The nanobody covered a patch of its target made of helical surfaces and a short loop. On one side lay a cluster of greasy, largely aromatic side chains, and on the other a helical stretch mixing small residues with polar and positively charged ones. The target was an HPt domain-containing protein from an unclassified Sulfurovum.

Target sequence: MQKLIDETEAKAYVFLKEFGFEEDEIVPIVAKGKRDLETTLKNLEQMLSRPEAYSHDQADSILHALKGLLAQMGNKEKAEETEALREHPDRQKMLAWLERSRL

Starting nanobody: EVQLVESGGGLVQAGGSLRLSCVASGINLNDGLKAWYRQPPGNERDWVATILGDLTTYADSVKGRFTVSRDNAKNTLYLQMNSLEPEDTATYYCWDDEYDIWGQGTLVTVSS

This is the structural model for those sequences.
């Protein structure tokens, strides 16, 4: 459940250092990125929780936000996975992805 | 459908200035990390500068001489290059992190 967030946090420190950011700059960037990632993942979970609550347009918007956050924090693999979900949207596939990303 | 196009390169004398542009299509320049790189003749591509939101960072070799900025209305990134030196001679590229794409490059030649 926290696994994607923790993995992405670790990657973000390495990634941002390569772009010349100092440690005191990286800390607040990563802190904000973690909060945004957590909020966005919770929004996705709530959207997917019931079939009648599912909105394709809202799910697409949330997945787009996830892609941007993951890429910015250096988790390219997970960012690409979210784009793949947008290409052929399916509620069950999104749920499966979310479960794998938490574990 | 996503594209970056650099322009503004050319021949300039040492001590001179140039401003490079990177026009984006299908990409929101306000979101995520964007960077400038350069490739000197016969060498590998080197990181030059980064913009992330309102934050900018620079390679040591260009600090104080180069400035990155963004014009959101034109969806364009700029690289202002001042006090140019012959070692700044390179093809300059902009890069987008989210899509992992590069422009075609614009050549800057600095003569002594």
């Amino acid at each position: 459940m926290q696994k994607l967030i923790d993995e992405t946090e670790a990657k973000a420190y390495v990634f941002l250092k390569e772009f010349g950011f100092e440690e005191d700059e990286i800390v607040p960037i990563v802190a904000k990125g973690k909060r945004d990632l957590e909020t966005t993942l919770k929004n996705l979970e709530q959207m997917l929780s019931r079939p009648e609550a599912y909105s394709h347009d809202q799910a697409d918007s949330i997945l787009h936000a996830l892609k941007g956050l993951l890429a910015q924090m250096g988790n390219k693999e997970k960012a690409e996975e979210t784009e793949a979900l947008r290409e052929h949207p399916d509620r069950q596939k999104m749920l499966a992805w979310l479960e794998r990303s938490r574990l | 459908e996503v594209q970056l196009v650099e322009s503004g390169g050319g021949l300039v004398q040492a001590g001179g200035s140039l401003r490079l542009s990177c026009v984006a299509s299908g990409i929101n320049l306000n979101d995520g990390l964007k960077a400038w790189y350069r490739q000197p003749p016969g060498n590998e591509r080197d990181w030059v500068a980064t913009i992330l939101g309102d934050l900018t960072t620079y390679a040591d070799s260009v600090k104080g001489r180069f400035t990155v900025s963004r014009d959101n209305a034109k969806n364009t990134l700029y690289l202002q290059m001042n006090s140019l030196e012959p070692e700044d001679t390179a093809t300059y590229y902009c890069w987008d992190d989210e899509y992992d794409i590069w422009g075609q490059g614009t050549l800057v030649t600095v003569s002594s």

Numbering runs sequentially along each chain, without an antibody scheme. All structures and mutation effects here were computed, and none was measured. Each design was built on the best so far, called the reference, and compared with it.

The first design combined N28P in CDR1 with E98F in CDR3. N28 had no steady contact with the target, while E98 lay against the target's K67 and G68. Together, the mutations greatly improved predicted binding, and this became the reference. P28 stayed clear of the target. F98 kept the old contacts, reached H64 and hydrogen-bonded to K67 through its backbone, although the binder's D97 lost a backbone bond to K76. A flat ring plausibly suits the space over a glycine, but the pairing left the credit unsettled.

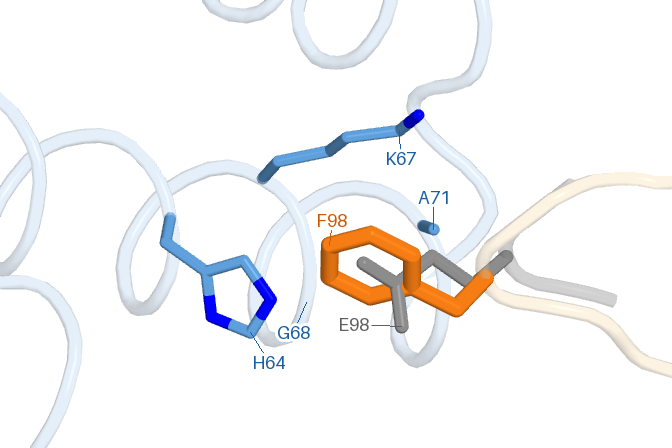
E98F beside target H64, K67, G68 and A71, with the old side chain gray, the new one orange and the target's residues blue. Only one of the repeated predictions is pictured each time, with dashes for its possible hydrogen bonds; some don't hold up in repeat predictions, and the text doesn't count them.

K34H changed a CDR1 residue with no lasting target contact. The variant was predicted to perform better than the reference and replaced it. H34 made no steady contact either, so the contacts did not explain the gain.

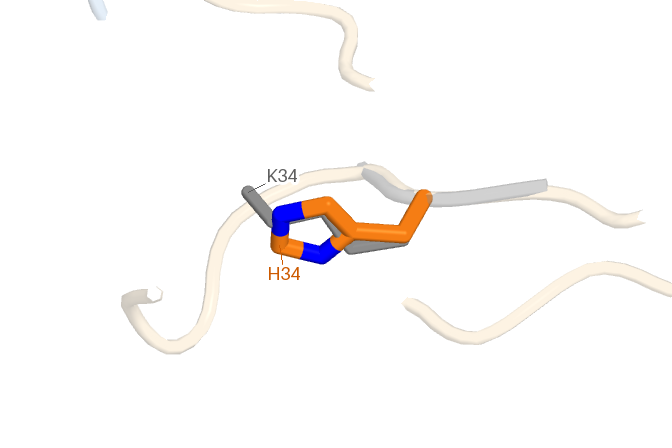
K34H, with no target residue close enough to draw.

Next came T50I in CDR2 and W95R in CDR3. Both old residues touched the target's F19, and T50 also met F21. Computed binding was judged far worse, and the binder had no reliable placement. Swapping an aromatic ring for a charge beside F19 may have been costly, though T50I could also have contributed.

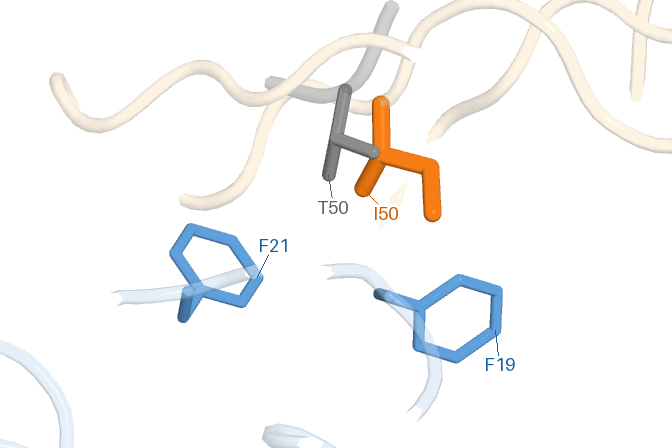
T50I beside target F19 and F21.

L52F and Y99K altered a CDR2 leucine nestled against the target's F21, I29 and Q72, and a CDR3 tyrosine that grazed K67. The pair severely impaired predicted binding, leaving no trustworthy model of the complex. Phenylalanine may have crowded the leucine's niche, or the new lysine may have been repelled by K67.

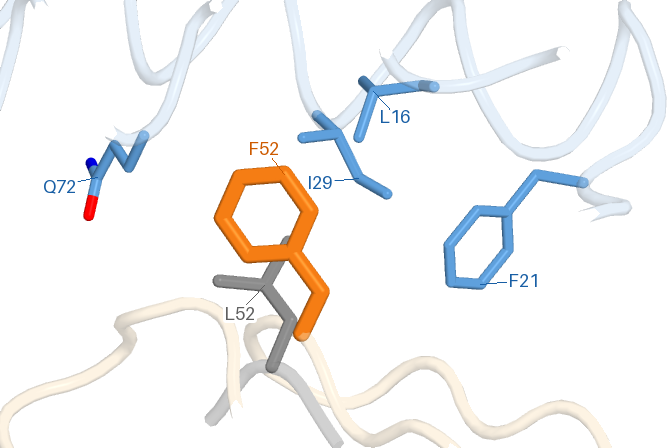
L52F among target L16, F21, I29 and Q72.

A35P and L52P changed that same leucine and a CDR1 alanine resting on the target's F19. This variant did far worse than the reference in prediction, with no convincing binding position. Proline restricts the backbone and cannot donate a backbone hydrogen bond, so either mutation could have distorted the binding face.

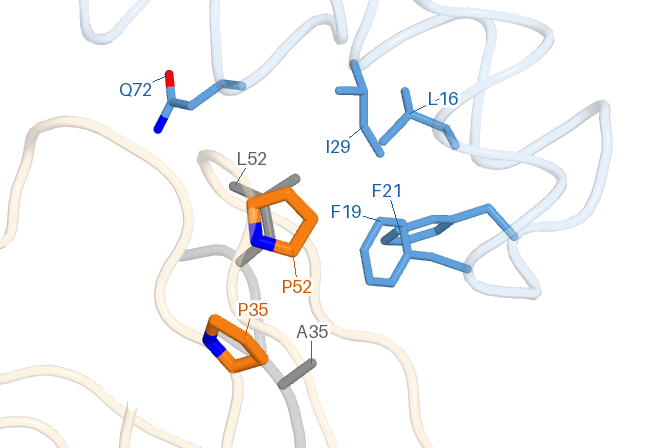
L52P and A35P near target L16, F19, F21, I29 and Q72.

F98N and Y99W replaced the CDR3 ring covering the target's H64, K67 and G68, and its neighbor at the edge of K67. Modelled binding came out far worse, and the docking was uncertain. Asparagine probably covered too little of the helix, although the bulky tryptophan may have shared the blame.

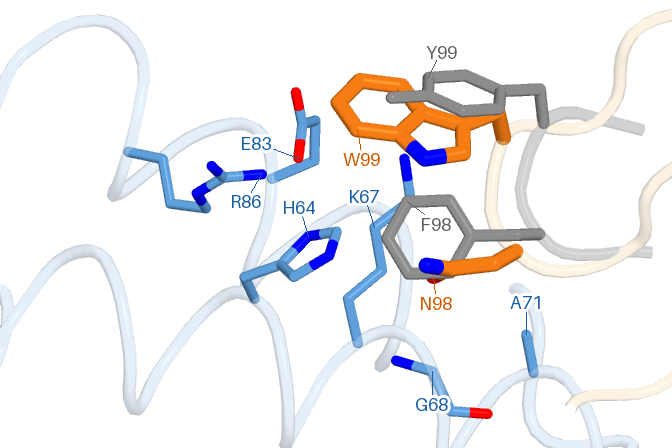
F98N and Y99W near target H64, K67, G68 and A71.

G32S in CDR1 came with L55H in CDR2. G32 brushed the target's Q72, and L55 leaned on F21 and I29. These mutations weakened predicted binding. S32 had no steady contact, while H55 kept the leucine's partners. A more polar ring may have suited those oily residues less well, or the loop may have needed glycine's flexibility.

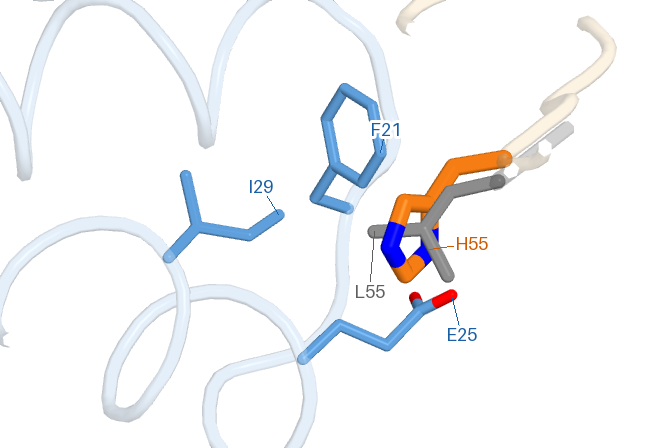
L55H beside target F21, E25 and I29.

L33N and L55F changed the CDR1 leucine touching the target's F15 and F19, and the CDR2 leucine on F21 and I29. The design was predicted to fare far worse than the reference. F55 kept its partners, while N33 retained F19, lost F15 and hydrogen-bonded to the backbone of A71. The binder shifted, rearranging its CDR2 hydrogen bonds and pulling A35 off F19 and L52 off I29. The new polar contacts apparently could not repay the lost packing.

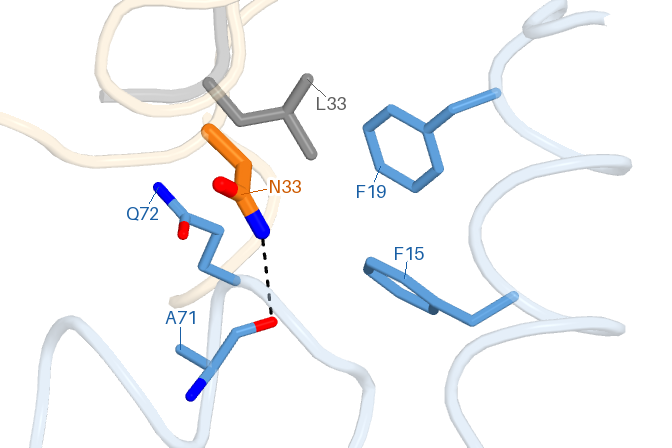
L33N among target F15, F19, A71 and Q72.

L33F returned to the leucine on F15 and F19, this time with D97N, at a CDR3 aspartate that touched the target's A71 and bonded to the backbone of Q72. Computed binding was judged better, making this the reference. F33 added L16 and Q72 to the old contacts, and N97 hydrogen-bonded to the backbones of both A71 and Q72. The larger ring likely filled the hydrophobic patch more fully, and an amide can donate bonds to backbone carbonyls. Either could have driven the gain.

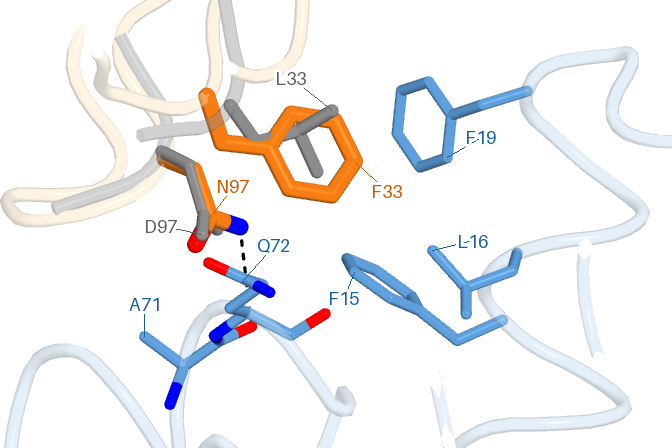
L33F and D97N with target F15, L16, F19, A71 and Q72.

F98E, on its own, put the original glutamate back over the target's H64, K67 and G68. It impaired predicted binding. E98 still touched K67 and G68 and hydrogen-bonded to H64, but the backbone bond to K67 vanished. The binder's N97 traded packing on A71 and its Q72 bond for F15 and K76. Even beside a lysine, a broad ring seemed more useful than a negative charge.

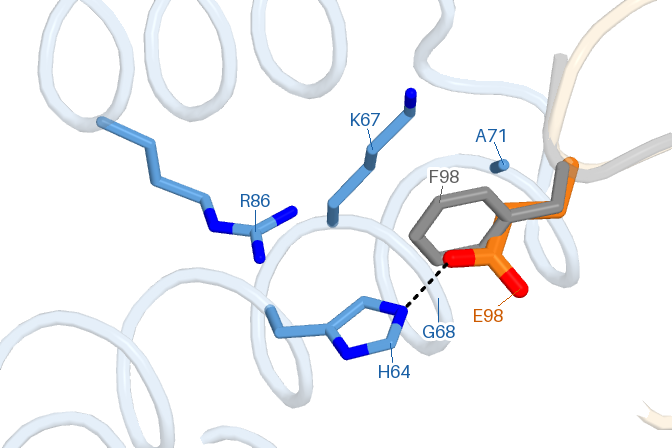
F98E beside target H64, K67, G68, A71 and R86.

F33L was then paired with F98E, removing the ring on the target's F15, L16, F19 and Q72 along with the one over G68. The variant performed far worse than the reference in the modelling. L33 held only F19, E98 held only G68, and the binder's A35 and N97 lost contacts. Since the drop exceeded that of F98E alone, F33 appeared to matter in its own right.

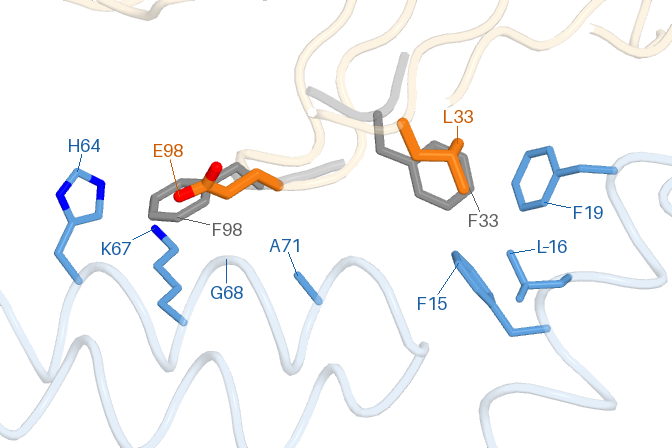
F98E and F33L near target F15, L16, F19, H64, K67 and G68.

L52H and N97I changed the leucine against the target's F21, I29 and Q72, and the asparagine bonded to the A71 and Q72 backbone. Predicted binding was rated far worse. H52 lost Q72, and I97 merely packed against Q72. Other contacts reshuffled, with the binder's F98 leaving H64. The mutations put a polar group on a greasy surface and a greasy group at a hydrogen-bonding site, both plausible mismatches.

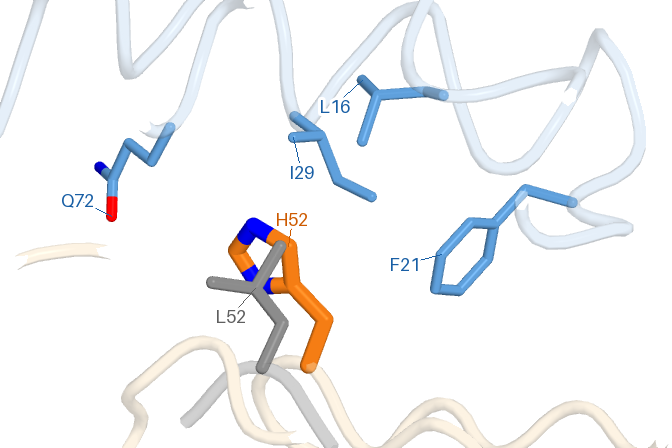
L52H among target L16, F21, I29 and Q72.

F98R was another lone change to the ring on the target's H64, K67 and G68. It sharply reduced predicted binding. R98 touched only G68, and although the binder's Y99 reached H64, A35 lost F19. Like glutamate, arginine probably failed to replace the ring's packing, and its charge may also have clashed with K67.

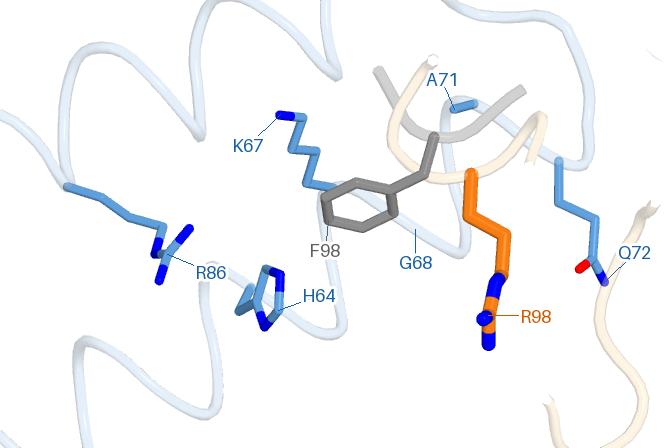
F98R beside target H64, K67, G68, A71, Q72 and R86.

N97W and Y99N replaced the amide bonded to the target's A71 and Q72 and the tyrosine skimming K67. This design was expected to bind far worse than the reference, and no dependable complex emerged. Tryptophan may have been too large so near the target's backbone, though the loss of Y99 could also have mattered.

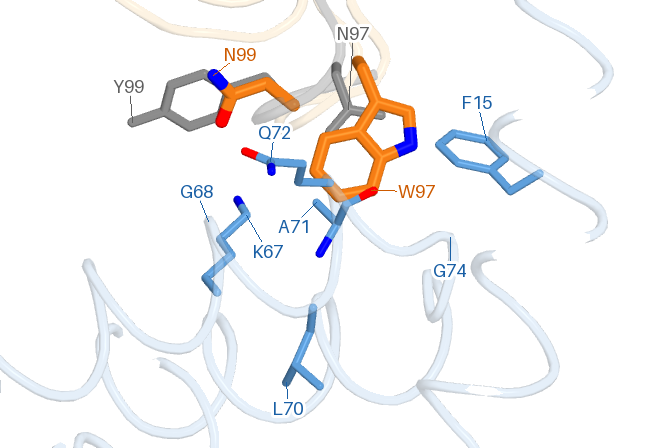
N97W and Y99N, laid onto the earlier design's pose, near target F15, K67, A71 and Q72.

N97K and Y99L changed the same residues, facing the target's A71, Q72 and K67. Computed binding was judged far worse, again without a credible docking position. A long, charged lysine seemed a poor substitute for a compact amide near the target's K76, but its effect was not separated from the leucine's.

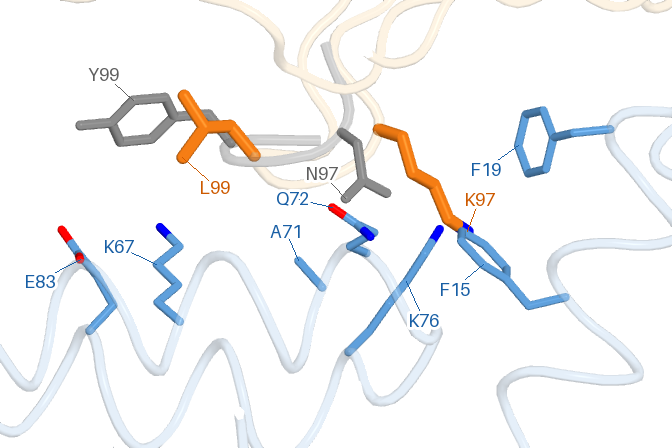
N97K and Y99L, laid onto the earlier design's pose, near target K67, A71, Q72 and K76.

F33L and F98L put leucines in place of the rings at the target's F15 and F19 patch and over G68. The mutations badly impaired predicted binding. L33 touched only F15, L98 only K67, and the binder's N97 lost its bond to Q72. Hydrophobicity alone appeared insufficient without the rings' size and shape.

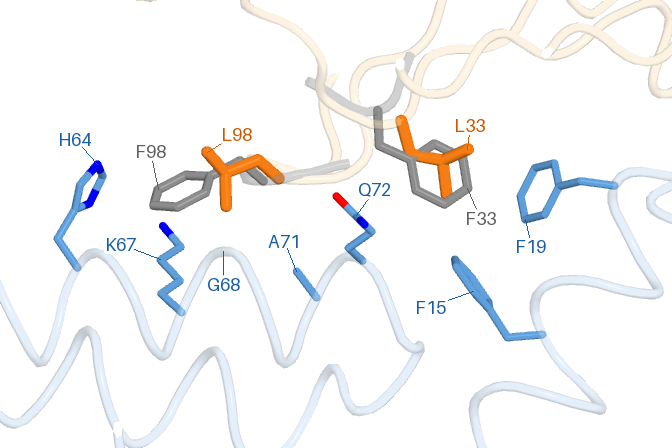
F98L and F33L near target F15, F19, H64, K67 and G68.

L52I and Y99L altered the leucine on the target's F21, I29 and Q72, and the tyrosine just reaching K67. The variant was predicted to do far worse than the reference. L99 still grazed K67, but I52 kept only F21, while the binder's A35 lost F19 and T50 lost F21. Isoleucine branches closer to the backbone and may have fitted poorly, though Y99L remained a possible cause.

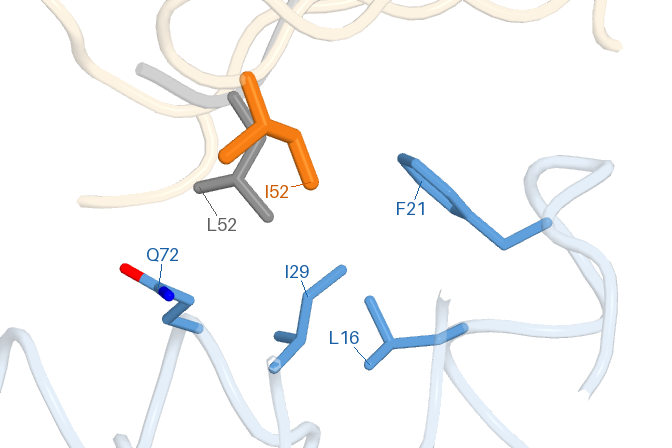
L52I among target L16, F21, I29 and Q72.

F33Q came with T57I in CDR2. F33 sat among the target's F15, L16, F19 and Q72, while T57 touched G20 and F21 and hydrogen-bonded to the backbone of F19. Modelled binding was judged far worse, with the binder's position unresolved. Losing either the aromatic ring or the threonine hydroxyl could have been responsible.

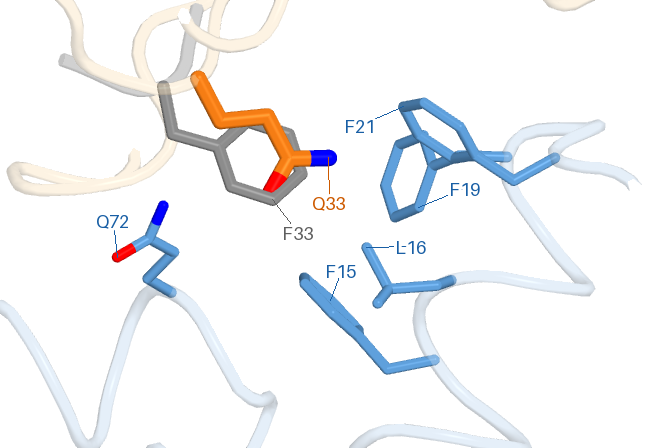
F33Q among target F15, L16, F19, F21 and Q72.

D54G removed a CDR2 side chain that had no steady target contact. It left predicted binding about the same, and the reference stayed. G54 made no steady contact either, suggesting that this position contributed little.

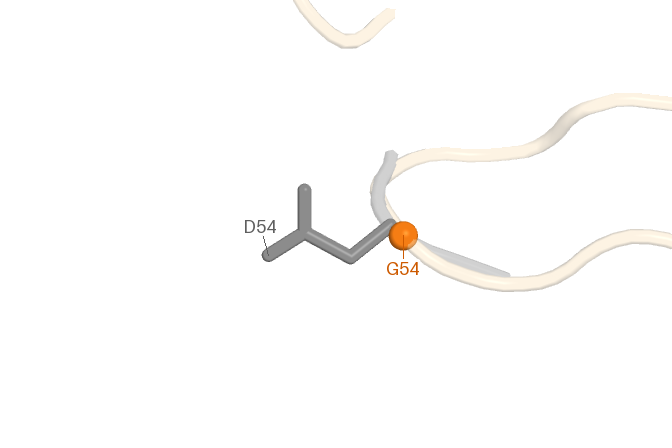
D54G, with no target residue near enough to show.

The best design overall carried N28P, L33F, K34H, D97N and E98F. It was predicted to bind far better than the starting nanobody, with a confidently modelled interface.

Final nanobody: EVQLVESGGGLVQAGGSLRLSCVASGIPLNDGFHAWYRQPPGNERDWVATILGDLTTYADSVKGRFTVSRDNAKNTLYLQMNSLEPEDTATYYCWDNFYDIWGQGTLVTVSS

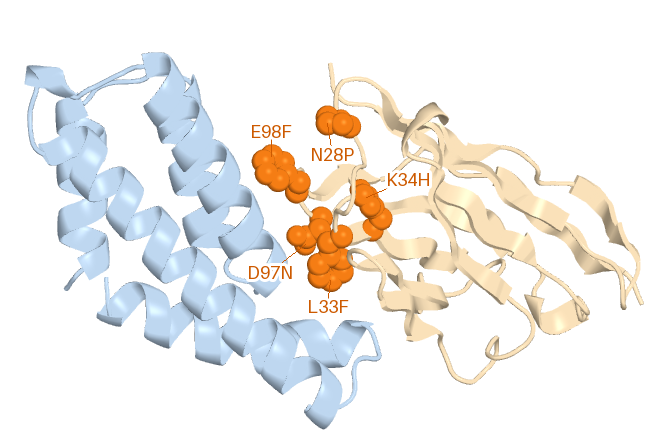
The final complex, with the target pale blue, the binder pale orange and side chains that differ from the start as orange spheres.

For this target, the predictions favored phenylalanines at binder positions 33 and 98, one against the target's F15, L16 and F19 and the other across H64, K67 and G68. Position 98 had the clearest evidence, since either charge alone did worse. At binder position 97, they favored a compact amide able to bond to the backbone of A71 and Q72. Histidine was preferred to lysine at 34, for reasons the contacts did not reveal.

Around the target's F19 and F21, the favored design kept A35, W47 and W95 for packing, T50 and T57 for bonds to the F19 backbone, and L52 and L55 against F21 and I29. Support for these was less direct, because W47 was never mutated and the rest changed only in pairs, as did the binder's Y99. With that caveat, the predictions argued against shrinking the rings, placing polar or charged groups on the greasy cluster, reshaping L52, putting prolines in the binding face, replacing Y99, and using long or bulky side chains at 97.